Mutating a minibinder against a DinB-like protein

The target is a DinB-like domain-containing protein from Chloroflexota.

Target sequence: MNALEVLKYGHLTVLGTVEAVPEHLWDEPDVCGVWPSKGVIAHLASFELAFVDVLIECAGGGPTPYLDAFRAGGSFNDDEVARRLALPPAEVIREYTEAHEHSMDLAREVPRGRWSEPGTLPWYGMEYSLDDLVVYQYYGHKREHTAQIAAFLDRVARGVTVDGTAGRATSQG

Starting binder: MNEEFFPSEDELKFVEGYRIAKKIYLSLKKNGVPNSRKKLREIMYKVEEEDPDLFKFVDAQELINIAIEMFD

Modelled complex:
């Protein structure tokens, strides 16, 4: 089982996207729904923290506050983004990166057979295993959200206005 | 924003496609089938022909490579 390589590829996709965002565009709205690019990265950071907690719980440990909040449901995505929107982009990126490195350290300790053991993610269903989560949330999920940022940057490069109000979305010039 | 507690329909199809590749590859390896990577690719491309919706987000070649990476 080489889940570490799949986690690494997802992370490299996020890093490549982060490096592409110009400093002045991090707060431009409507990259994913109403979220700016900084909100998208904050969302990914909150999911990295929840993944760290999944790995802690699978090892019989705790506390797991991000996983607890994630499982409590409701407004986790919007709340975790809102908590971070006032931070500079560098701090959001650092939180994401540190959480990812922590997850890699914990993932190295997961016994080989544990990755494919079903029933480790009962909130998703008893048939799912840690490798399914790695593929679904941390590889596929990161690719979907980084694609949203890439699409936004492409619109900016093609001259769609970045001012955000209806009266300002006209020709470029 | 379809990511709160439930995967989007596309994310579910992505995971389903991966799980199909995983089950096939593990069966090929358990049974000692020679050239199991090549055989996995052959089977998965037939799956793609029969149900292309499984692969609209991430194509069969990428899911095959993920399953091989996970279980080699």
């Amino acid at each position: 089982m080489n889940a570490l390589e799949v986690l690494k590829y997802g992370h490299l996709t996020v890093l490549g996207t982060v490096e592409a965002v110009p400093e002045h565009l991090w707060d431009e709205p409507d990259v994913c729904g109403v979220w700016p690019s900084k909100g998208v990265i904050a969302h990914l950071a909150s999911f990295e923290l929840a993944f760290v907690d999944v790995l802690i719980e699978c090892a019989g440990g705790g506390p797991t506050p991000y996983l607890d909040a994630f499982r409590a449901g409701g407004s986790f995505n919007d709340d975790e983004v809102a908590r971070r929107l006032a931070l500079p982009p560098a701090e959001v990126i650092r939180e994401y990166t540190e959480a990812h490195e922590h997850s890699m350290d914990l993932a190295r300790e997961v016994p080989r057979g544990r990755w494919s053991e079903p029933g480790t993610l009962p909130w998703y269903g008893m048939e799912y295993s840690l490798d399914d989560l790695v593929v679904y949330q941390y590889y596929g999920h990161k690719r979907e959200h980084t694609a949203q940022i890439a699409a936004f940057l492409d619109r900016v490069a093609r001259g769609v206005t970045v001012d955000g109000t209806a009266g300002r979305a006209t020709s470029q010039g | 924003m379809n990511e709160e507690f439930f995967p989007s329909e596309d994310e579910l199809k992505f995971v389903e496609g991966y799980r199909i590749a995983k089950k096939i590859y593990l069966s090929l390896k358990k049974n000692g089938v020679p050239n199991s990577r090549k055989k996995l690719r052959e089977i998965m491309y037939k799956v793609e022909e029969e149900d292309p919706d499984l692969f609209k987000f991430v194509d069969a070649q990428e899911l095959i490579n993920i399953a091989i990476e996970m279980f080699d």

All structures and binding outcomes here are computer predictions, and none has been measured.

Problem 1. Binder Ile66, in helix 3, rests against target Tyr139. How does I66M compare with the starting design, the first baseline?

Solution. It ranks worse, so the baseline stays. The mutant has no reliable modelled pose, leaving its contacts unknown. A flexible, unbranched methionine may fit here less well than a branched side chain.

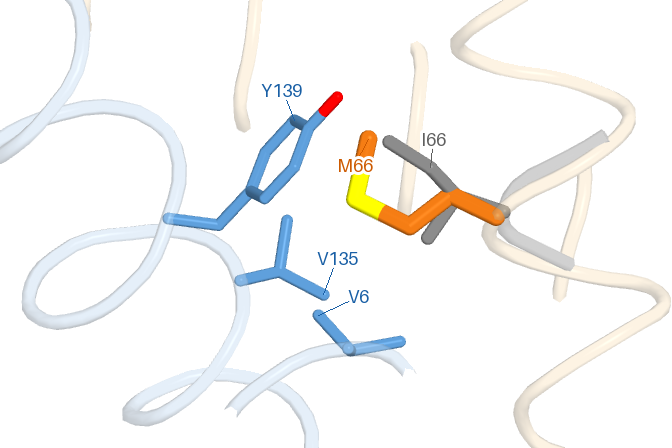
I66M with target Val6, Val135 and Tyr139; in the close-ups, old side chains are gray, new ones orange and target residues blue. Dashes in these pictures mark polar contacts in a single prediction; the discussion ignores those that don't recur across predictions.

Problem 2. Binder Phe5, in the opening loop, touches target Phe70, while binder Ile66 meets target Tyr139. What does F5Y/I66L do?

Solution. The pair is predicted to improve binding and becomes the baseline. Tyr5 has no stable partner, but Leu66 reaches target Val6 and Val135 as well as Tyr139. Leucine's shape may suit this hydrophobic patch, although the mutations are not tested separately.

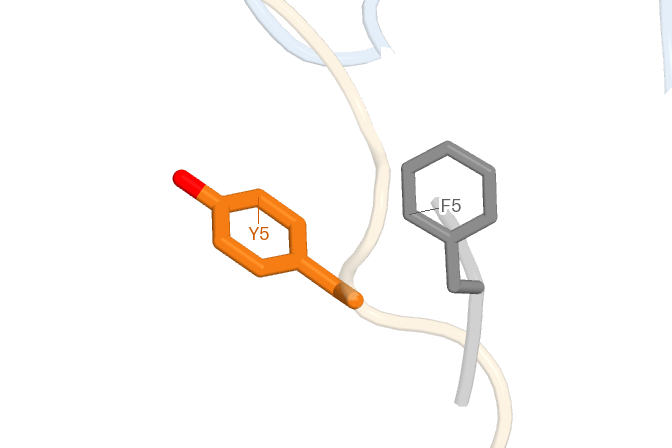
F5Y, with the old binder laid onto the new pose and no target residue near enough to draw.

Problem 3. Binder Glu11, in helix 1, lies against target Tyr136 and near target Glu144. What follows from E11A?

Solution. The design ranks better, and Ala11 is carried forward. Alanine keeps the Tyr136 contact, and nearby binder Phe14 and Val15 gain contacts with target Tyr139 and Asp132, respectively. Removing the repulsion between negative charges probably helps.

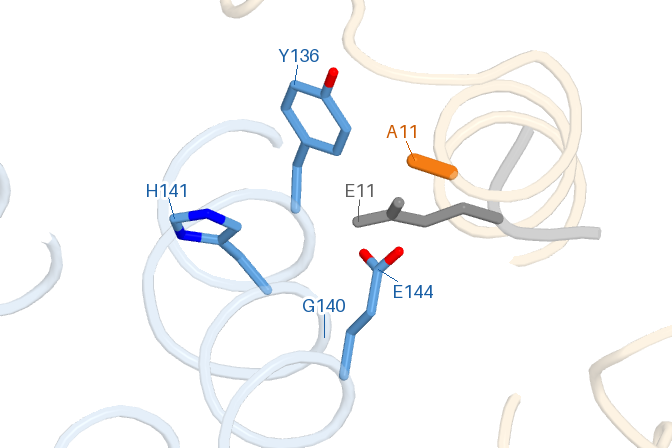
E11A with target Tyr136, Gly140, His141 and Glu144.

Problem 4. Binder Leu12, in helix 1, grazes target Tyr128 and Tyr136. Binder Met70, in helix 3, touches target Ala3, Val6 and Asp131. How does L12Q/M70L fare?

Solution. It is predicted to impair binding and is dropped. Gln12 has no lasting contact, while Leu70 sits against target Met1, Ala3 and Val6. Binder Val15 and Glu16 lose their contacts with target Asp132 and Tyr128, so helix 1 may be less well seated, but neither mutation can be singled out.

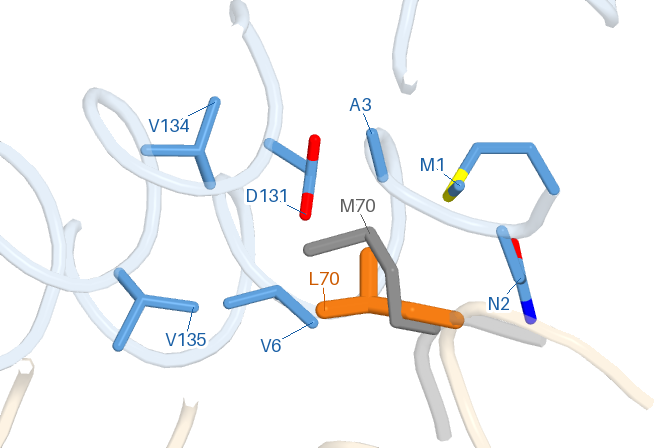
M70L with target residues including Met1, Ala3, Val6 and Asp131.

Problem 5. In binder helix 1, Asp10 has no regular partner, and Phe14 covers target Val135, Tyr139 and Gly140. What is the effect of D10Q/F14I?

Solution. This ranks better and becomes the baseline. Gln10 touches target Glu144, while Ile14 retains only Tyr139. A neutral amide plausibly suits the acidic neighbor better than aspartate does, though the smaller residue at 14 could also contribute.

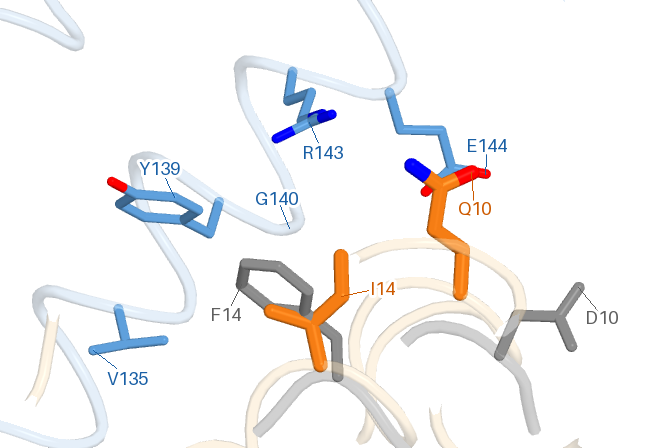
D10Q/F14I with target Val135, Tyr139, Gly140, Arg143 and Glu144.

Problem 6. Binder Ile14 contacts target Tyr139, and binder Phe71, in helix 3, contacts target Met1 and Ser116. What happens with I14D/F71L?

Solution. The mutant ranks worse and is set aside. The pose shifts, Asp14 only skims target Val135, Tyr139 and Gly140, and Leu71 finds no consistent partner. A charge on that largely nonpolar surface is probably costly, and losing the ring at 71 may matter too.

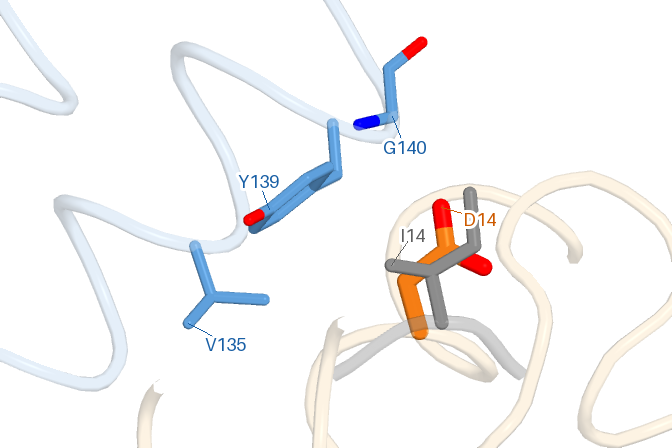
I14D with target Val135, Tyr139 and Gly140.

Problem 7. Binder Glu4, in the opening loop, has no settled contact. In helix 1, Tyr18 hydrogen-bonds to target Asp131 and touches Val135, while binder Lys22 hydrogen-bonds to target Ser129 and forms salt bridges with Asp131 and Asp132. How does E4K/Y18R/K22R rank?

Solution. It ranks worse, and the baseline holds. In a shifted pose, Arg18 bridges to the aspartates, Arg22 merely brushes target Ser116 and Asp131, and Lys4 grazes target Arg71 and Ala72. The acidic patch may need precisely placed charge more than extra charge, though the mutations' effects cannot be separated.

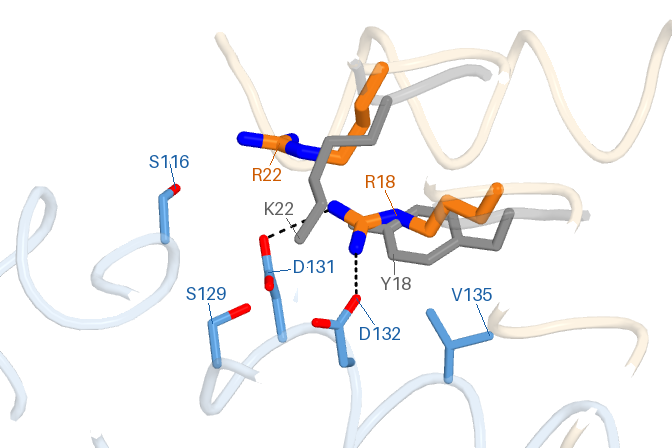
Y18R/K22R with target Ser116, Ser129, Asp131, Asp132 and Val135.

Problem 8. Binder Glu69, in helix 3, touches target Asn2. What does E69T do?

Solution. Predicted binding is about the same, so Glu69 stays. Thr69 lies only lightly against target Asn2, Glu5 and Val6, suggesting that the glutamate side chain adds little here.

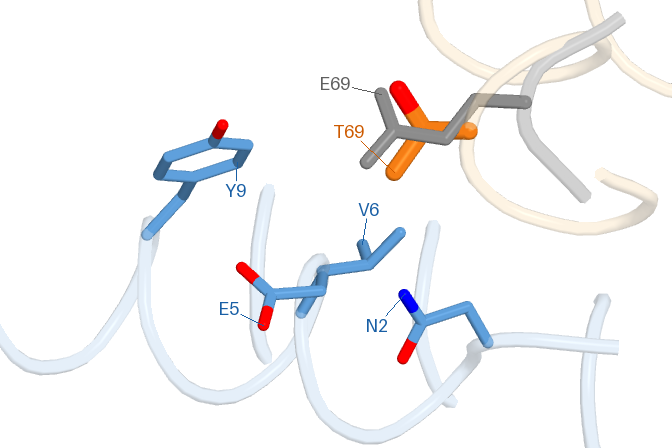
E69T with target Asn2, Glu5, Val6 and Tyr9.

Problem 9. Binder Val58, in a loop, brushes target Arg143. Binder Met70 meets target Met1, Ala3 and Val6, and binder Phe71 meets target Met1 and Ser116. How does V58A/M70L/F71H fare?

Solution. It is predicted to improve binding, and all three mutations are kept. Ala58 has no regular contact, Leu70 holds target Ala3 and Val6, and His71 hydrogen-bonds to target Asp131. That bond, which phenylalanine's ring cannot make, is a plausible but unisolated cause. M70L also appears in trial 4, so a rejected combination need not rule out its parts.

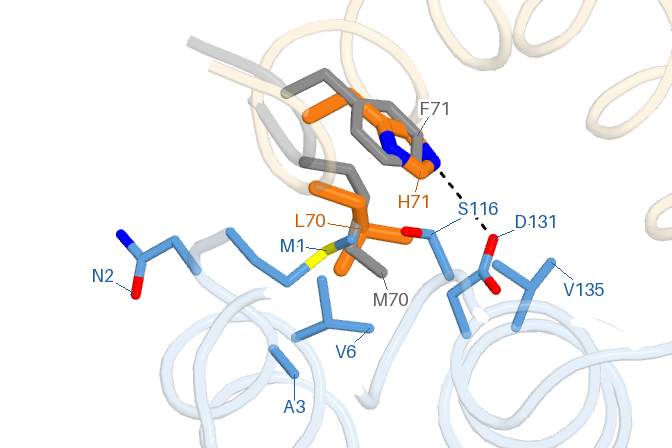
M70L/F71H with target residues including Ala3, Val6, Ser116 and Asp131.

Problem 10. Binder Lys22 hydrogen-bonds to target Ser129 and pairs with target Asp131 and Asp132. What is the effect of K22A?

Solution. The design ranks far worse, and Lys22 stays. No dependable pose emerges. Alanine offers neither charge nor reach, so the lysine's salt bridges probably anchor the binder. Arginine's failure to keep them in trial 7 hints that geometry matters too.

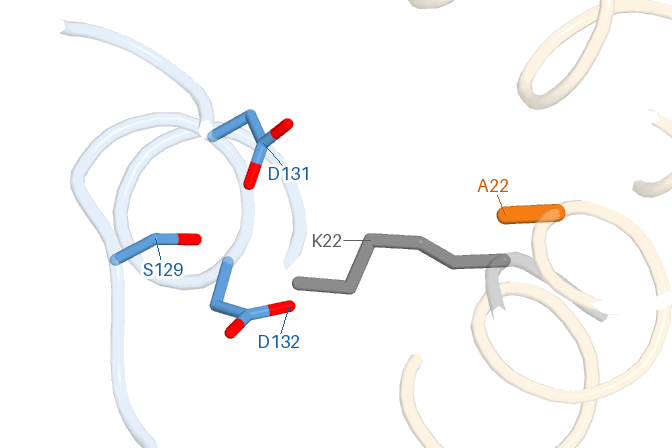
K22A with target Ser129, Asp131 and Asp132.

Problem 11. Binder Val15, in helix 1, sits against target Val135 and Tyr136. What comes of V15L?

Solution. Leucine is predicted to improve binding and joins the baseline. It touches target Asp132 and Tyr136, while binder Tyr18 loses contact with Asp132 and binder Leu66 with target Val135. Leucine's longer reach and greater preference for helices may outweigh those losses.

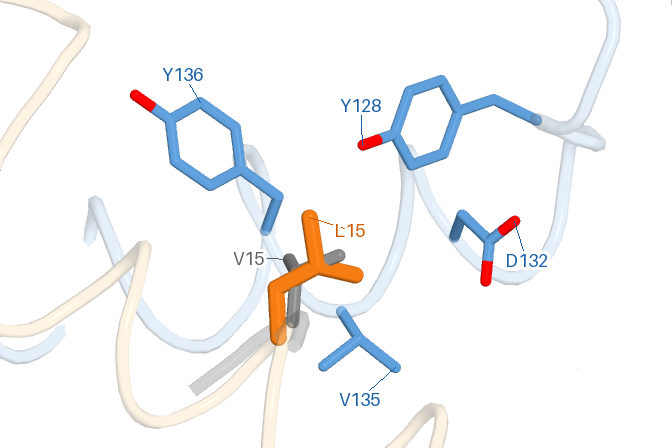
V15L with target Tyr128, Asp132, Val135 and Tyr136.

Problem 12. Binder Leu63, in helix 3, has no persistent contact with the target. Does L63I change anything?

Solution. The ranking is essentially unchanged, and Leu63 remains. Ile63 also lacks a partner, so this conservative swap probably leaves the interface alone.

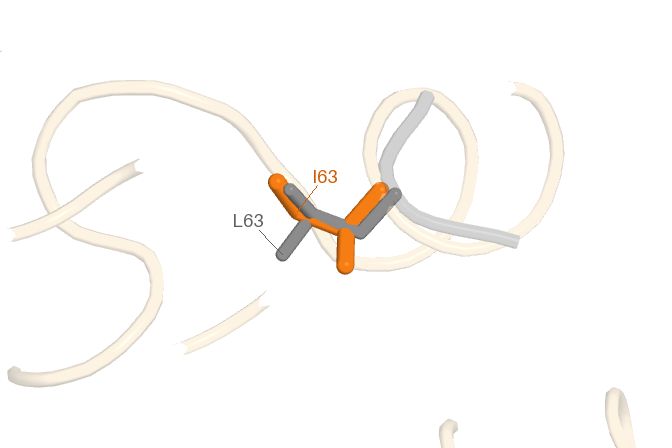
L63I, with no target residue near enough to draw.

Problem 13. Binder Asn2, in the opening loop, has no stable partner, and binder Ala11 nestles against target Tyr136, Gly140 and His141. Binder Glu69 touches target Glu5 and Val6 and shares a backbone hydrogen bond with target Asn2. How does N2A/A11G/E69S compare?

Solution. The combination is predicted to impair binding and is discarded. Ala2 remains unengaged, Gly11 only skims alanine's former partners, and Ser69 trades its contacts for target Met1. Glycine may leave a gap and loosen helix 1, but the change at 69 could share the cost.

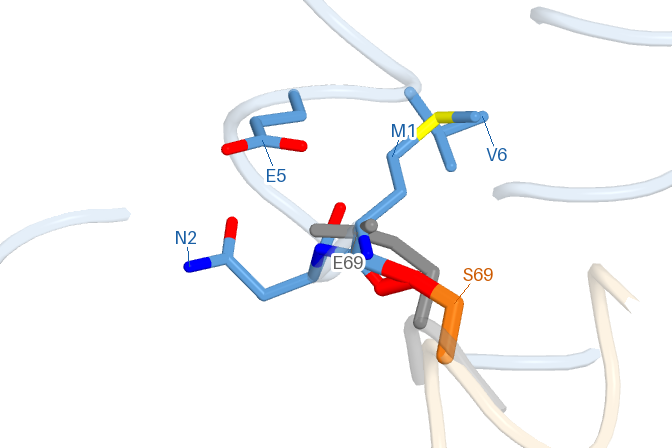
E69S with target Met1, Asn2, Glu5 and Val6.

Problem 14. Binder Leu12 lightly touches target Tyr136, and binder Leu70 rests on target Ala3 and Val6. What does L12I/L70Q do?

Solution. It ranks worse, leaving the baseline in place. Ile12 meets Tyr136 more fully, and Gln70 touches target Asn2 and Val6 and hydrogen-bonds to the backbone of target Ala3. These contacts do not explain the decline. Glutamine may suit the nonpolar patch poorly, or isoleucine may suit the helix less well.

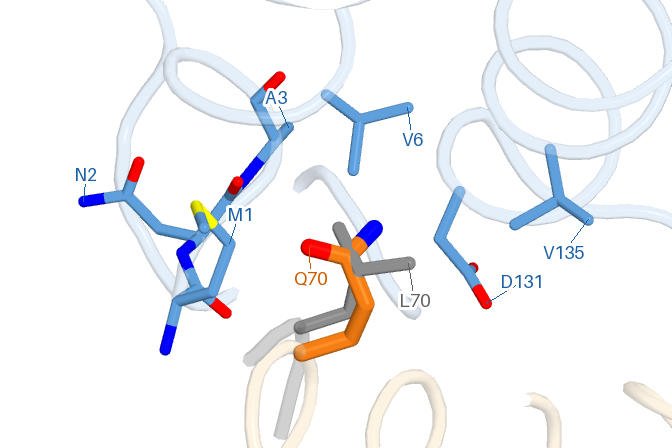
L70Q with target residues including Asn2, Ala3 and Val6.

Problem 15. Binder Pro7, in the opening loop, grazes target Tyr136. Binder Glu69 contacts target Glu5 and Val6 and bonds backbone to backbone with target Asn2. How does P7S/E69T fare?

Solution. The pair ranks better and is kept. Ser7 hydrogen-bonds through its backbone to target Tyr136, and Thr69 does likewise to target Asn2. Serine supplies a backbone NH and flexibility that proline lacks. Since E69T alone makes little difference in trial 8, P7S is the likelier cause, although that comparison uses an earlier baseline.

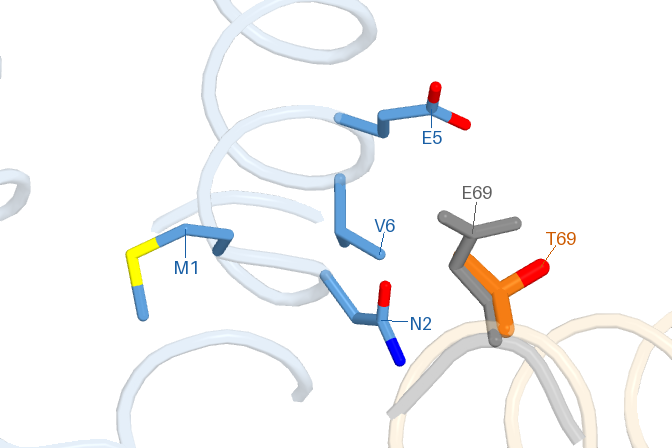
E69T with target Met1, Asn2, Glu5 and Val6.

This last design is the best overall, ranking far better than the start with a confidently predicted interface. It carries F5Y/P7S/D10Q/E11A/F14I/V15L/V58A/I66L/E69T/M70L/F71H.

Final binder: MNEEYFSSEQALKILEGYRIAKKIYLSLKKNGVPNSRKKLREIMYKVEEEDPDLFKFADAQELINLAITLHD

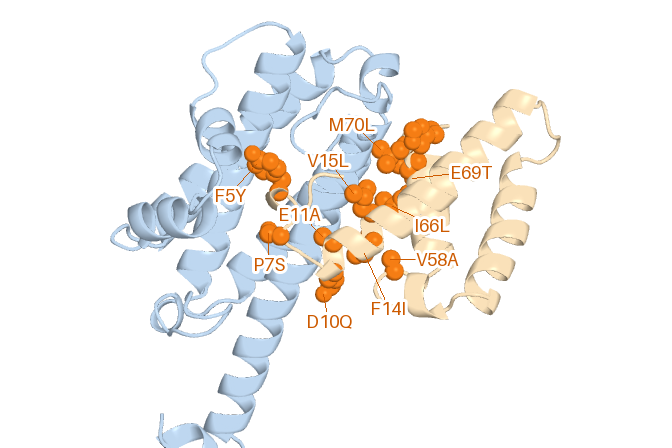
The final complex, with the target pale blue, the binder pale orange and side chains that differ from the start as orange spheres.

The predictions favor a binder that meets target Asp131 and Asp132 with well-placed positive charges and hydrogen-bond donors. Binder Lys22 has the clearest support, accompanied by Tyr18, Arg19 and His71. Binder Glu62 supplies the opposite charge for target Arg143.

Around target Tyr136, they favor a small alanine at binder position 11, leucine at 15 and a loop whose backbone can hydrogen-bond at 7 and 8. In the final model, binder Tyr5 and Phe6 also lie against target aromatics, including Tyr124. Leucines at binder positions 66 and 70 suit the nonpolar surface of target Ala3, Val6 and Tyr139, while neutral residues at 10 and 11 suit the vicinity of target Glu144.

The predictions most clearly disfavor alanine at binder position 22, glutamate at 11 and methionine at 66. Glycine at 11, aspartate at 14, arginines at 18 and 22 and glutamine at 70 also look best avoided, though each is tested only alongside other mutations.